Design review of an antibody Fv against a DUF370 domain-containing protein

A tyrosine on a strand of the target sits in the middle of this site, between a helix carrying acidic and amide side chains and a loop rich in glutamate. The target is a DUF370 domain-containing protein from Eubacteriales, possibly a single domain of it. All structures and outcomes described here are model predictions, and none comes from an experiment.

Target sequence: MYVHIGGEVTVPADTISVLIDLESVLPSQKSVTQFINSEDERNRLEYITEEIPRTVVIATDRTYMSPLSIGVLRKRIEKGLYIP

Starting Fv: VH: QVQLLESGGKLVKPGGSLRLSCAASGFTFSDYLMIWIRQAPGKGLEWISYINADGSTTIYADSLMGRFTISRDNAKNSLYLQMNSLRTEDTAVYYCARSRERALSPELGIIKLDHWGQGTLVTVSS VL: DIVMTQSPLSLPVTPGEPASISCRSSQSLLDYLGLQKLEWYLQKPGQSPQLLIYLADYRASGVPDRFSGSGSGTDFTLKISRVEAEDAGVYYCMQTFQFPFTFGGGTKVEIK

The predicted pose of the binder on its target:
Amino acid sequence: MYVHIGGEVTVPADTISVLIDLESVLPSQKSVTQFINSEDERNRLEYITEEIPRTVVIATDRTYMSPLSIGVLRKRIEKGLYIP
Amino acid sequence: QVQLLESGGKLVKPGGSLRLSCAASGFTFSDYLMIWIRQAPGKGLEWISYINADGSTTIYADSLMGRFTISRDNAKNSLYLQMNSLRTEDTAVYYCARSRERALSPELGIIKLDHWGQGTLVTVSS
Amino acid sequence: DIVMTQSPLSLPVTPGEPASISCRSSQSLLDYLGLQKLEWYLQKPGQSPQLLIYLADYRASGVPDRFSGSGSGTDFTLKISRVEAEDAGVYYCMQTFQFPFTFGGGTKVEIK
């Protein structure tokens, strides 16, 4: 089952391990920015569109900067895992 | 090895034109945005132009007043700066520099100029 | 345009002693993710600039750990814990928050 995560990108729902809500991150929280920089240095980071990202989608081989809200993505992932 | 090699700098008279080149090797040139930076003798660094990885977006410092054109040829691993209507204040060492392009818009991503060329000297004098 | 102001303009340092360089921006460099869009470069005599620090406090590959960056918003500092002779040169801060990208005026570090 595949999940559309923004732009023209779809990923297998079972490869998604973590969603990070960028809209709720405080500027003082360095853990998210440290993670993003680490993924960039590892060549794992991918921006999906020109829009300001709202959610980080951590998958098996890639980390995506998605323009979709975490609520939209959670709902899509739940439907994908439910429909075998 | 990553290499950036500028060429084409020379003495030109005011009002003249000059084309600079930056030859890239040792990396996938088409994954990188490119920037021209200049340094007048005894002065600091000045950003002058930007081009994104596929060449579709270019941005210039206002101080250039439309006189310079940045371009790239990804098949030849080359970056160019066409300079027209040269003035004495354009006298400088010109550097090319690279940054890996991840974001589709430069303000969204991380810019780090991790490699610079050796520079090429442009002298504009009558 | 964002104005970048460095101090001091010149910094003579005895080898083995610490050094500290200040960079101040005319507006916040904090982006939508909380990234501080500030870089530090070193230009050694007769050489091209080289990247030392990006995102205000991340060391570039191959940069010794005696170099550290700190600060946020508009006030940034580059520290060298124990200066070595090879650290001589001009240090520049640069903002990449918005076009036009702008540099500080430079700080010349001289070894006494």
């Amino acid at each position: 089952m595949y999940v559309h995560i923004g732009g023209e990108v779809t990923v297998p729902a079972d490869t998604i391990s973590v969603l990070i809500d960028l809209e709720s991150v405080l500027p003082s929280q360095k853990s998210v920015t440290q993670f993003i920089n680490s993924e960039d240095e590892r060549n794992r980071l991918e921006y999906i569109t020109e829009e300001i990202p709202r959610t980080v989608v951590i998958a098996t081989d890639r980390t995506y900067m998605s323009p979709l809200s975490i609520g939209v993505l959670r709902k899509r992932i739940e439907k994908g895992l439910y429909i075998p | 090895q990553v290499q950036l090699l500028e060429s084409g700098g020379k003495l030109v008279k005011p009002g003249g034109s000059l084309r600079l080149s930056c030859a890239a090797s040792g990396f996938t040139f088409s994954d990188y945005l490119m920037i021209w930076i200049r340094q007048a003798p005894g002065k600091g660094l000045e950003w002058i132009s930007y081009i994104n990885a596929d060449g579709s977006t270019t941005i210039y410092a206002d101080s250039l007043m439309g006189r310079f054109t940045i371009s790239r040829d990804n098949a030849k691993n080359s970056l160019y700066l066409q300079m027209n209507s040269l003035r004495t204040e354009d006298t400088a060492v010109y550097y090319c520099a690279r940054s890996r392009e991840r974001a589709l818009s430069p303000e969204l991503g991380i810019i780090k100029l991790d490699h610079w060329g050796q520079g090429t000297l442009v002298t504009v004098s009558s | 345009d964002i104005v970048m102001t460095q101090s001091p303009l010149s910094l003579p340092v005895t080898p083995g002693e610490p050094a500290s360089i200040s960079c101040r921006s005319s507006q916040s460099l904090l982006d939508y993710l909380g990234l501080q869009k500030l870089e530090w470069y070193l230009q050694k005599p007769g050489q091209s600039p080289q990247l030392l620090i990006y995102l205000a406090d991340y060391r570039a590959s191959g940069v010794p750990d005696r170099f550290s960056g700190s600060g946020s918003g508009t006030d940034f500092t580059l520290k060298i814990s124990r200066v070595e002779a090879e650290d001589a040169g001009v240090y520049y801060c640069m903002q990449t928050f918005q076009f036009p990208f702008t540099f500080g005026g430079g700080t010349k570090v001289e070894i006494k």

The prefixes H: and L: mark the binder's heavy and light chains, and residues without a prefix belong to the target. Numbering is sequential along each chain and follows no antibody scheme. At the start, CDR-H3 reaches across D40, N43, the central Y47 and the loop beyond it. The light chain covers the helix from K30 to E41 and nearby nonpolar residues such as L22, I52 and M65.

The first round tries H:G109→W + L:Y32→S. The glycine only grazes Y47, while the tyrosine rests against I52 and P53. Predicted binding is far weaker, and the model cannot place the variant reliably. Tryptophan may not fit where glycine sat, and serine gives up nonpolar surface, but their effects cannot be separated.

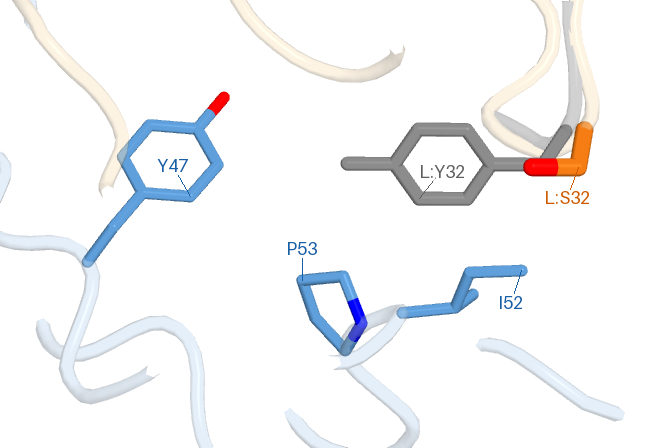
L:Y32→S near Y47, I52 and P53, with the variant laid onto the earlier pose, the old side chain gray, the new one orange and target residues blue. In every panel, a dashed line is a polar contact in that particular model; the discussion ignores those that don't recur across predictions.

Next comes H:R102→T + L:G34→H. In CDR-H3, the arginine forms a salt bridge with D40, hydrogen bonds to N43 and the D40 backbone, and lies against N43 and Y47. The CDR-L1 glycine just brushes T33. The result is a large predicted loss, with no dependable binding mode. Threonine has neither arginine's reach nor its charge, a plausible cause, though the histidine may contribute.

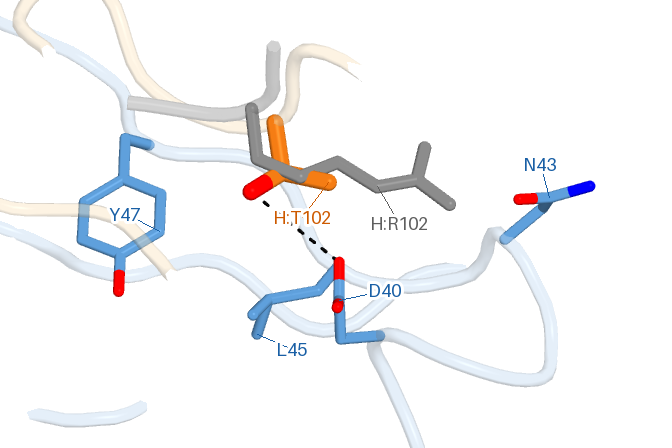
H:R102→T with D40, N43, L45 and Y47.

H:A103→S adds a hydroxyl to a small side chain that touches Y47. Predicted binding is essentially unchanged, and the swap is not kept. Serine still meets Y47. H:R102 gains contact with D40 and a backbone hydrogen bond to Y47, and H:S105 reaches E50, while H:L104 leaves T49. The position appears to accept either small residue.

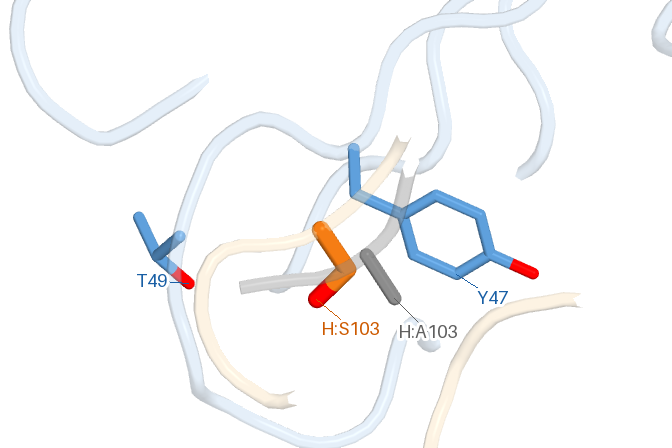
H:A103→S with Y47 and T49.

The following round pairs H:R102→D + L:G34→Y, again replacing the arginine that grips D40 and N43 and the glycine beside T33. It underperforms badly in silico and yields no trustworthy complex. Aspartate puts a negative charge where D40 had a positive partner, so repulsion is likely. The tyrosine could also crowd the light-chain loop.

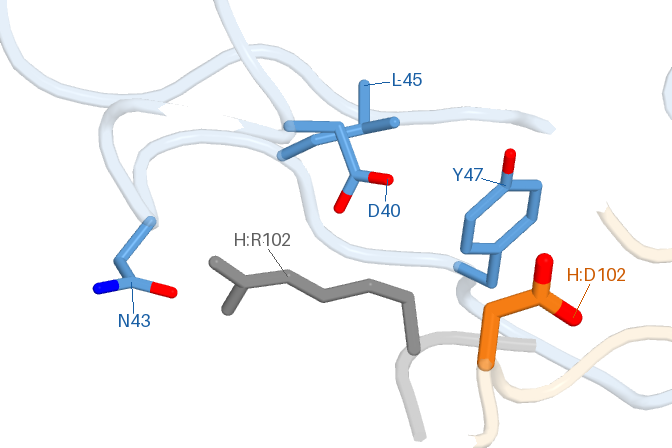
H:R102→D with D40, N43, L45 and Y47.

H:L108→V + L:D57→W changes both chains. The leucine contacts E50 and I52 and hydrogen bonds to Y47 through its backbone, and the CDR-L2 aspartate forms a salt bridge with K30. The pair is predicted to impair binding severely, leaving the docking uncertain. Tryptophan cannot replace the charge pairing, and valine, branched next to the backbone, may distort CDR-H3. Either could be responsible.

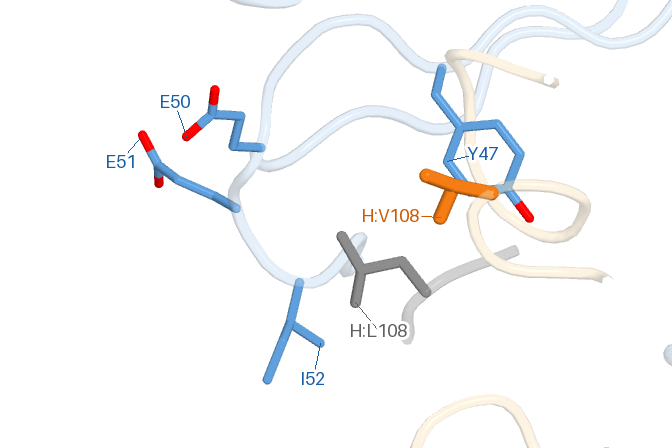
H:L108→V near Y47, E50, E51 and I52, with the variant laid onto the earlier pose.

H:R102→N + H:A103→L alters neighbours that both touch Y47, the first also bonding to D40 and N43. Predicted binding is much weaker, and no reliable arrangement emerges. Asparagine can hydrogen bond but is short and neutral, so it probably cannot stand in for arginine. Leucine may also be too large beside Y47.

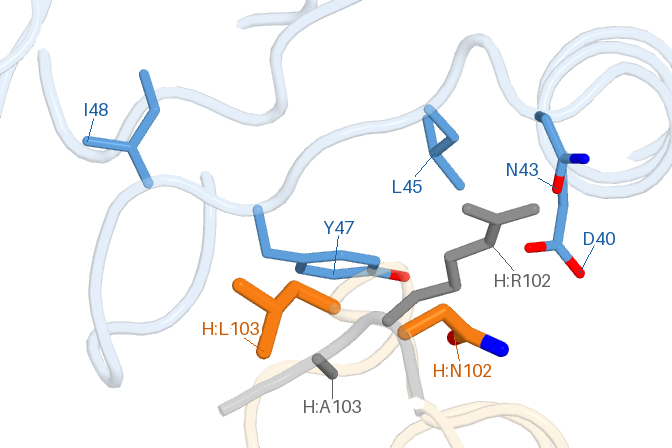
H:R102→N + H:A103→L near D40, N43, L45, Y47 and I48, with the variant laid onto the earlier pose.

H:S105→N + H:E107→P replaces CDR-H3 residues that make no consistent contact with the target. This brings a predicted gain, and the variant becomes the best design so far. The asparagine now touches E50, while the proline stays clear of the target. H:L108 loses contact with E50, and the salt bridge between H:K112 and E41 disappears. Proline may stiffen the loop, and removing a glutamate may ease repulsion from this acidic surface, but neither swap is tested alone.

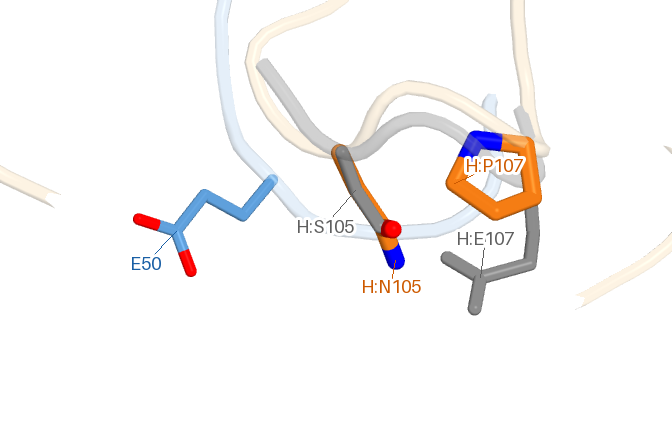
H:S105→N + H:E107→P with E50.

On that new base comes H:R100→Q + H:R102→Y. Both arginines hydrogen bond to N43, and H:R102 also engages D40 and Y47. A large predicted loss follows, without a credible pose. Both replacements can donate hydrogen bonds, yet neither is charged, which suggests that polarity alone is not enough near D40.

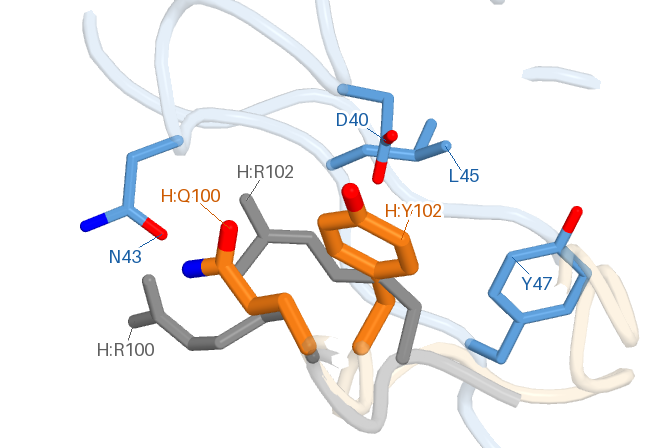
H:R100→Q + H:R102→Y near D40, N43, L45 and Y47, with the variant laid onto the earlier pose.

H:I110→S + L:L33→H exchanges an isoleucine lying against N37 and D40 and a leucine touching L22 and M65. The variant falls far behind in silico, and its position on the target is unresolved. Both swaps put polar groups in place of hydrocarbon. Histidine seems poorly suited to the oily patch around L22 and M65, though the smaller serine may matter as much.

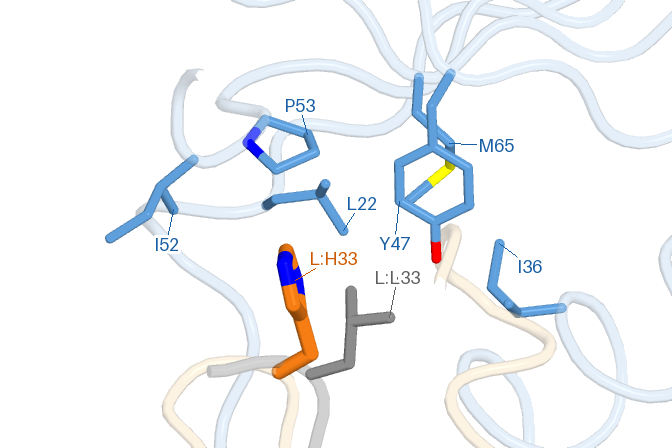
L:L33→H near L22, I36, Y47, I52, P53 and M65, with the variant laid onto the earlier pose.

L:L35→F enlarges a CDR-L1 residue that contacts T33. It is predicted to improve binding and joins the best design so far. The ring keeps T33 and extends to I36 and N37. Because the swap is made alone, the gain belongs to it, probably because a broad nonpolar side chain covers more of the helix face.

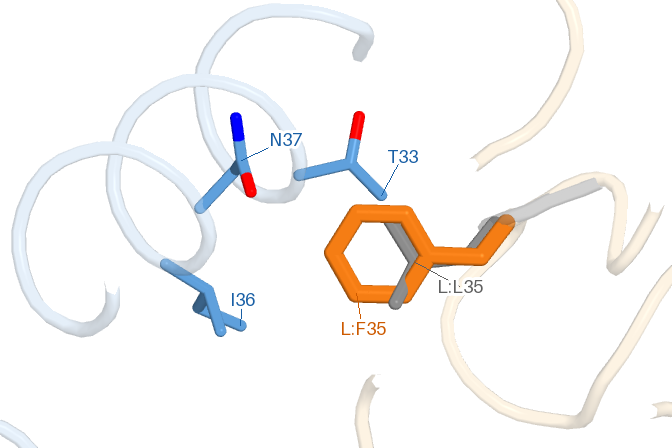
L:L35→F with T33, I36 and N37.

In H:L104→V + H:L108→T, the first leucine touches T49 and E50, and the second touches I52 and makes a backbone hydrogen bond to Y47. Predicted binding drops sharply. Valine retains only E50, and threonine rests against Y47 without the hydrogen bond or the I52 contact. L:L33 also leaves I36 and M65 and L:F35 leaves N37, although L:Y58 gains Q34. Short, branched side chains may span this loop poorly and unsettle the light chain too.

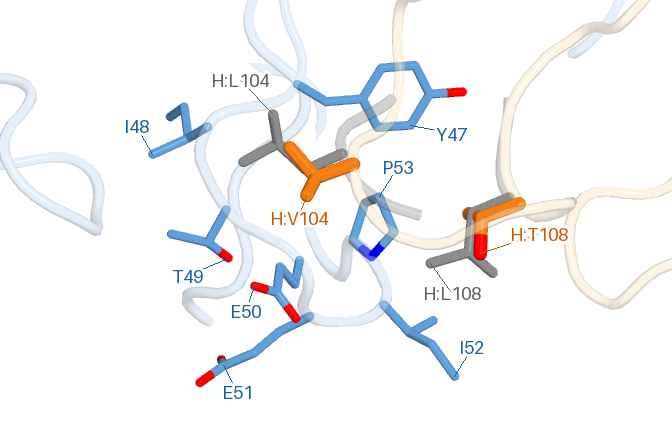
H:L104→V + H:L108→T with Y47, I48, T49, E50, E51, I52 and P53.

H:A103→S returns on the current background, where the alanine still touches Y47. The prediction shows no real change, so alanine stays. Serine keeps the Y47 contact, H:R102 again settles against D40, and H:L104 again loses T49. The hydroxyl seems to offer no net benefit.

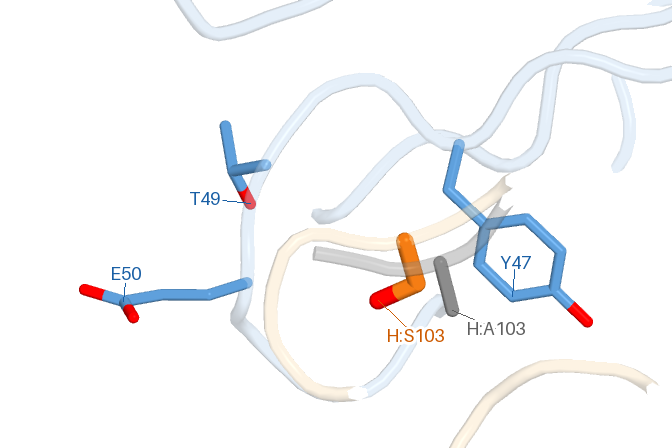
H:A103→S with Y47, T49 and E50.

L:F35→Y adds a hydroxyl to the ring covering T33, I36 and N37. The predicted loss is large, and the model no longer finds a convincing complex. With both leucine and phenylalanine accommodated here, the likely explanation is that the hydroxyl either clashes or is buried without a partner.

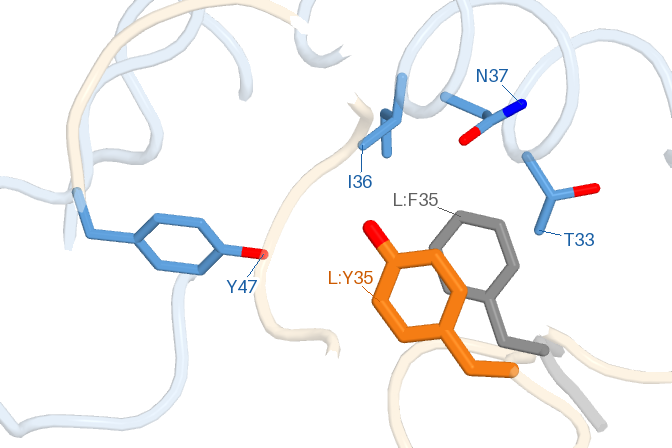
L:F35→Y near T33, I36, N37 and Y47, with the variant laid onto the earlier pose.

L:G34→Q + L:L55→F changes the glycine skimming T33 and a CDR-L2 leucine against N37. This design strongly underperforms in silico. Glutamine reaches L26 and P27, phenylalanine keeps N37, and L:Y58 gains contact with Q34 and a hydrogen bond to its backbone. However, H:L104 loses T49, H:I110 loses N37, and the backbone bond from H:L108 to Y47 breaks. Extra light-chain bulk may shift the Fv at the expense of CDR-H3.

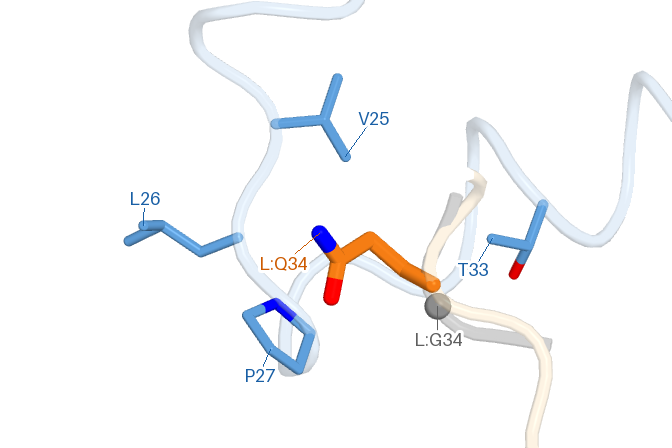
L:G34→Q with V25, L26, P27 and T33.

H:L104→K + L:Y32→P replaces the leucine on T49 and E50 and the tyrosine on I52 and P53. Predicted binding is stronger, and both swaps enter the best design so far. Lysine keeps T49 and E50, adds I48 and hydrogen bonds to its backbone, while H:N105 hydrogen bonds to the backbone of E50. Proline holds I52, and L:L33 takes over P53 while leaving L22 and I36. L:F35 loses N37. A long, positive side chain plausibly suits this acidic loop, though no salt bridge appears and the credit may be shared. The tyrosine ring at L:32 is evidently dispensable in this combination.

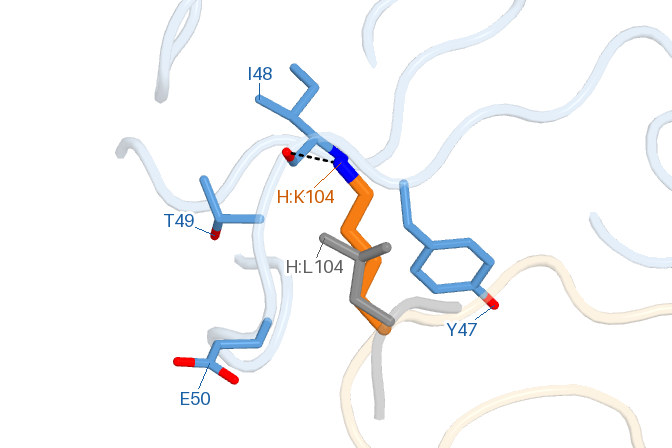
H:L104→K with Y47, I48, T49 and E50.

L:L30→S + L:Y54→S removes a leucine touching P27 and a framework tyrosine that lies against N37 and hydrogen bonds to N37 and E41. The pair is predicted to weaken binding greatly. L:S30 has no lasting contact, and L:S54 scarcely reaches the helix. H:R100 gains a salt bridge with D40 and contact with N43, but H:R102 loses N43 and its bond to the D40 backbone. Serine is probably too short at either position, and the variant is dropped.

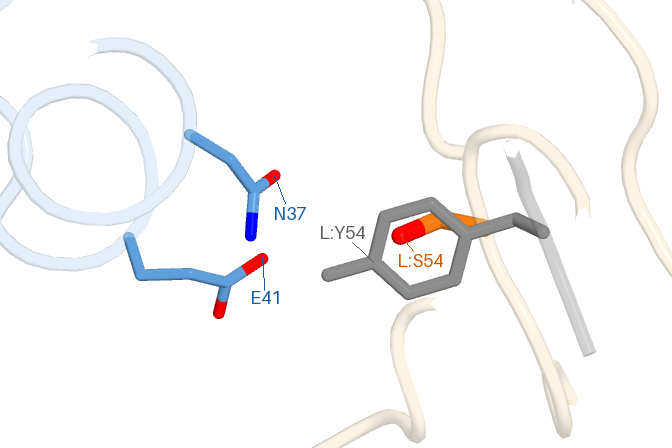
L:Y54→S with N37 and E41.

The best design overall carries H:L104→K + H:S105→N + H:E107→P + L:Y32→P + L:L35→F. Its predicted binding is far stronger than that of the starting Fv, and its interface is modelled with confidence.

Final Fv: VH: QVQLLESGGKLVKPGGSLRLSCAASGFTFSDYLMIWIRQAPGKGLEWISYINADGSTTIYADSLMGRFTISRDNAKNSLYLQMNSLRTEDTAVYYCARSRERAKNPPLGIIKLDHWGQGTLVTVSS VL: DIVMTQSPLSLPVTPGEPASISCRSSQSLLDPLGFQKLEWYLQKPGQSPQLLIYLADYRASGVPDRFSGSGSGTDFTLKISRVEAEDAGVYYCMQTFQFPFTFGGGTKVEIK

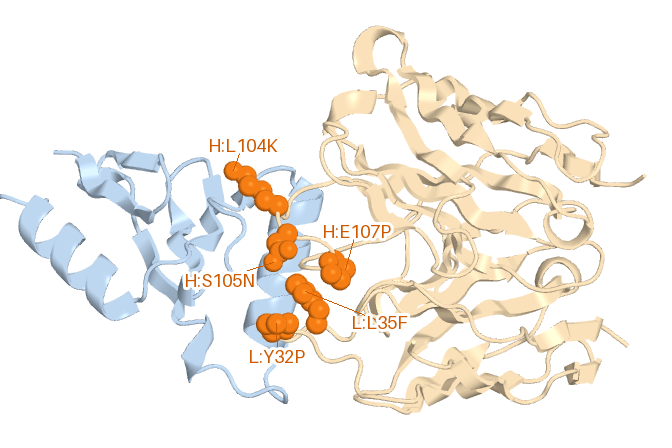
The whole final complex, with the target pale blue, the binder pale orange and the side chains that differ from the start as orange spheres.

The predictions favor arginine at H:102 against D40, N43 and Y47, supported by H:R100. Every replacement of H:R102 brings a large predicted loss, though always alongside another swap. Beside Y47, a small residue at H:103 suffices. Along I48 to E50, the favored arrangement is lysine at H:104 and asparagine at H:105 bonding to the target's backbone, with proline at H:107.

On the light chain, the clearest preference is phenylalanine at L:35 over T33 and I36, without a hydroxyl. The favored design also has nonpolar residues at L:30, L:32 and L:33 for P27, I52, P53 and M65, and keeps H:I110 against the helix. L:Y54 bonds to N37 and E41, L:Y58 covers Q34 and N37, and L:D57 pairs with K30. On the evidence of paired swaps, the predictions argue against removing positive charge near D40, making the nonpolar contacts polar, putting short branched residues at H:104 or H:108, and enlarging the glycines at L:34 and H:109.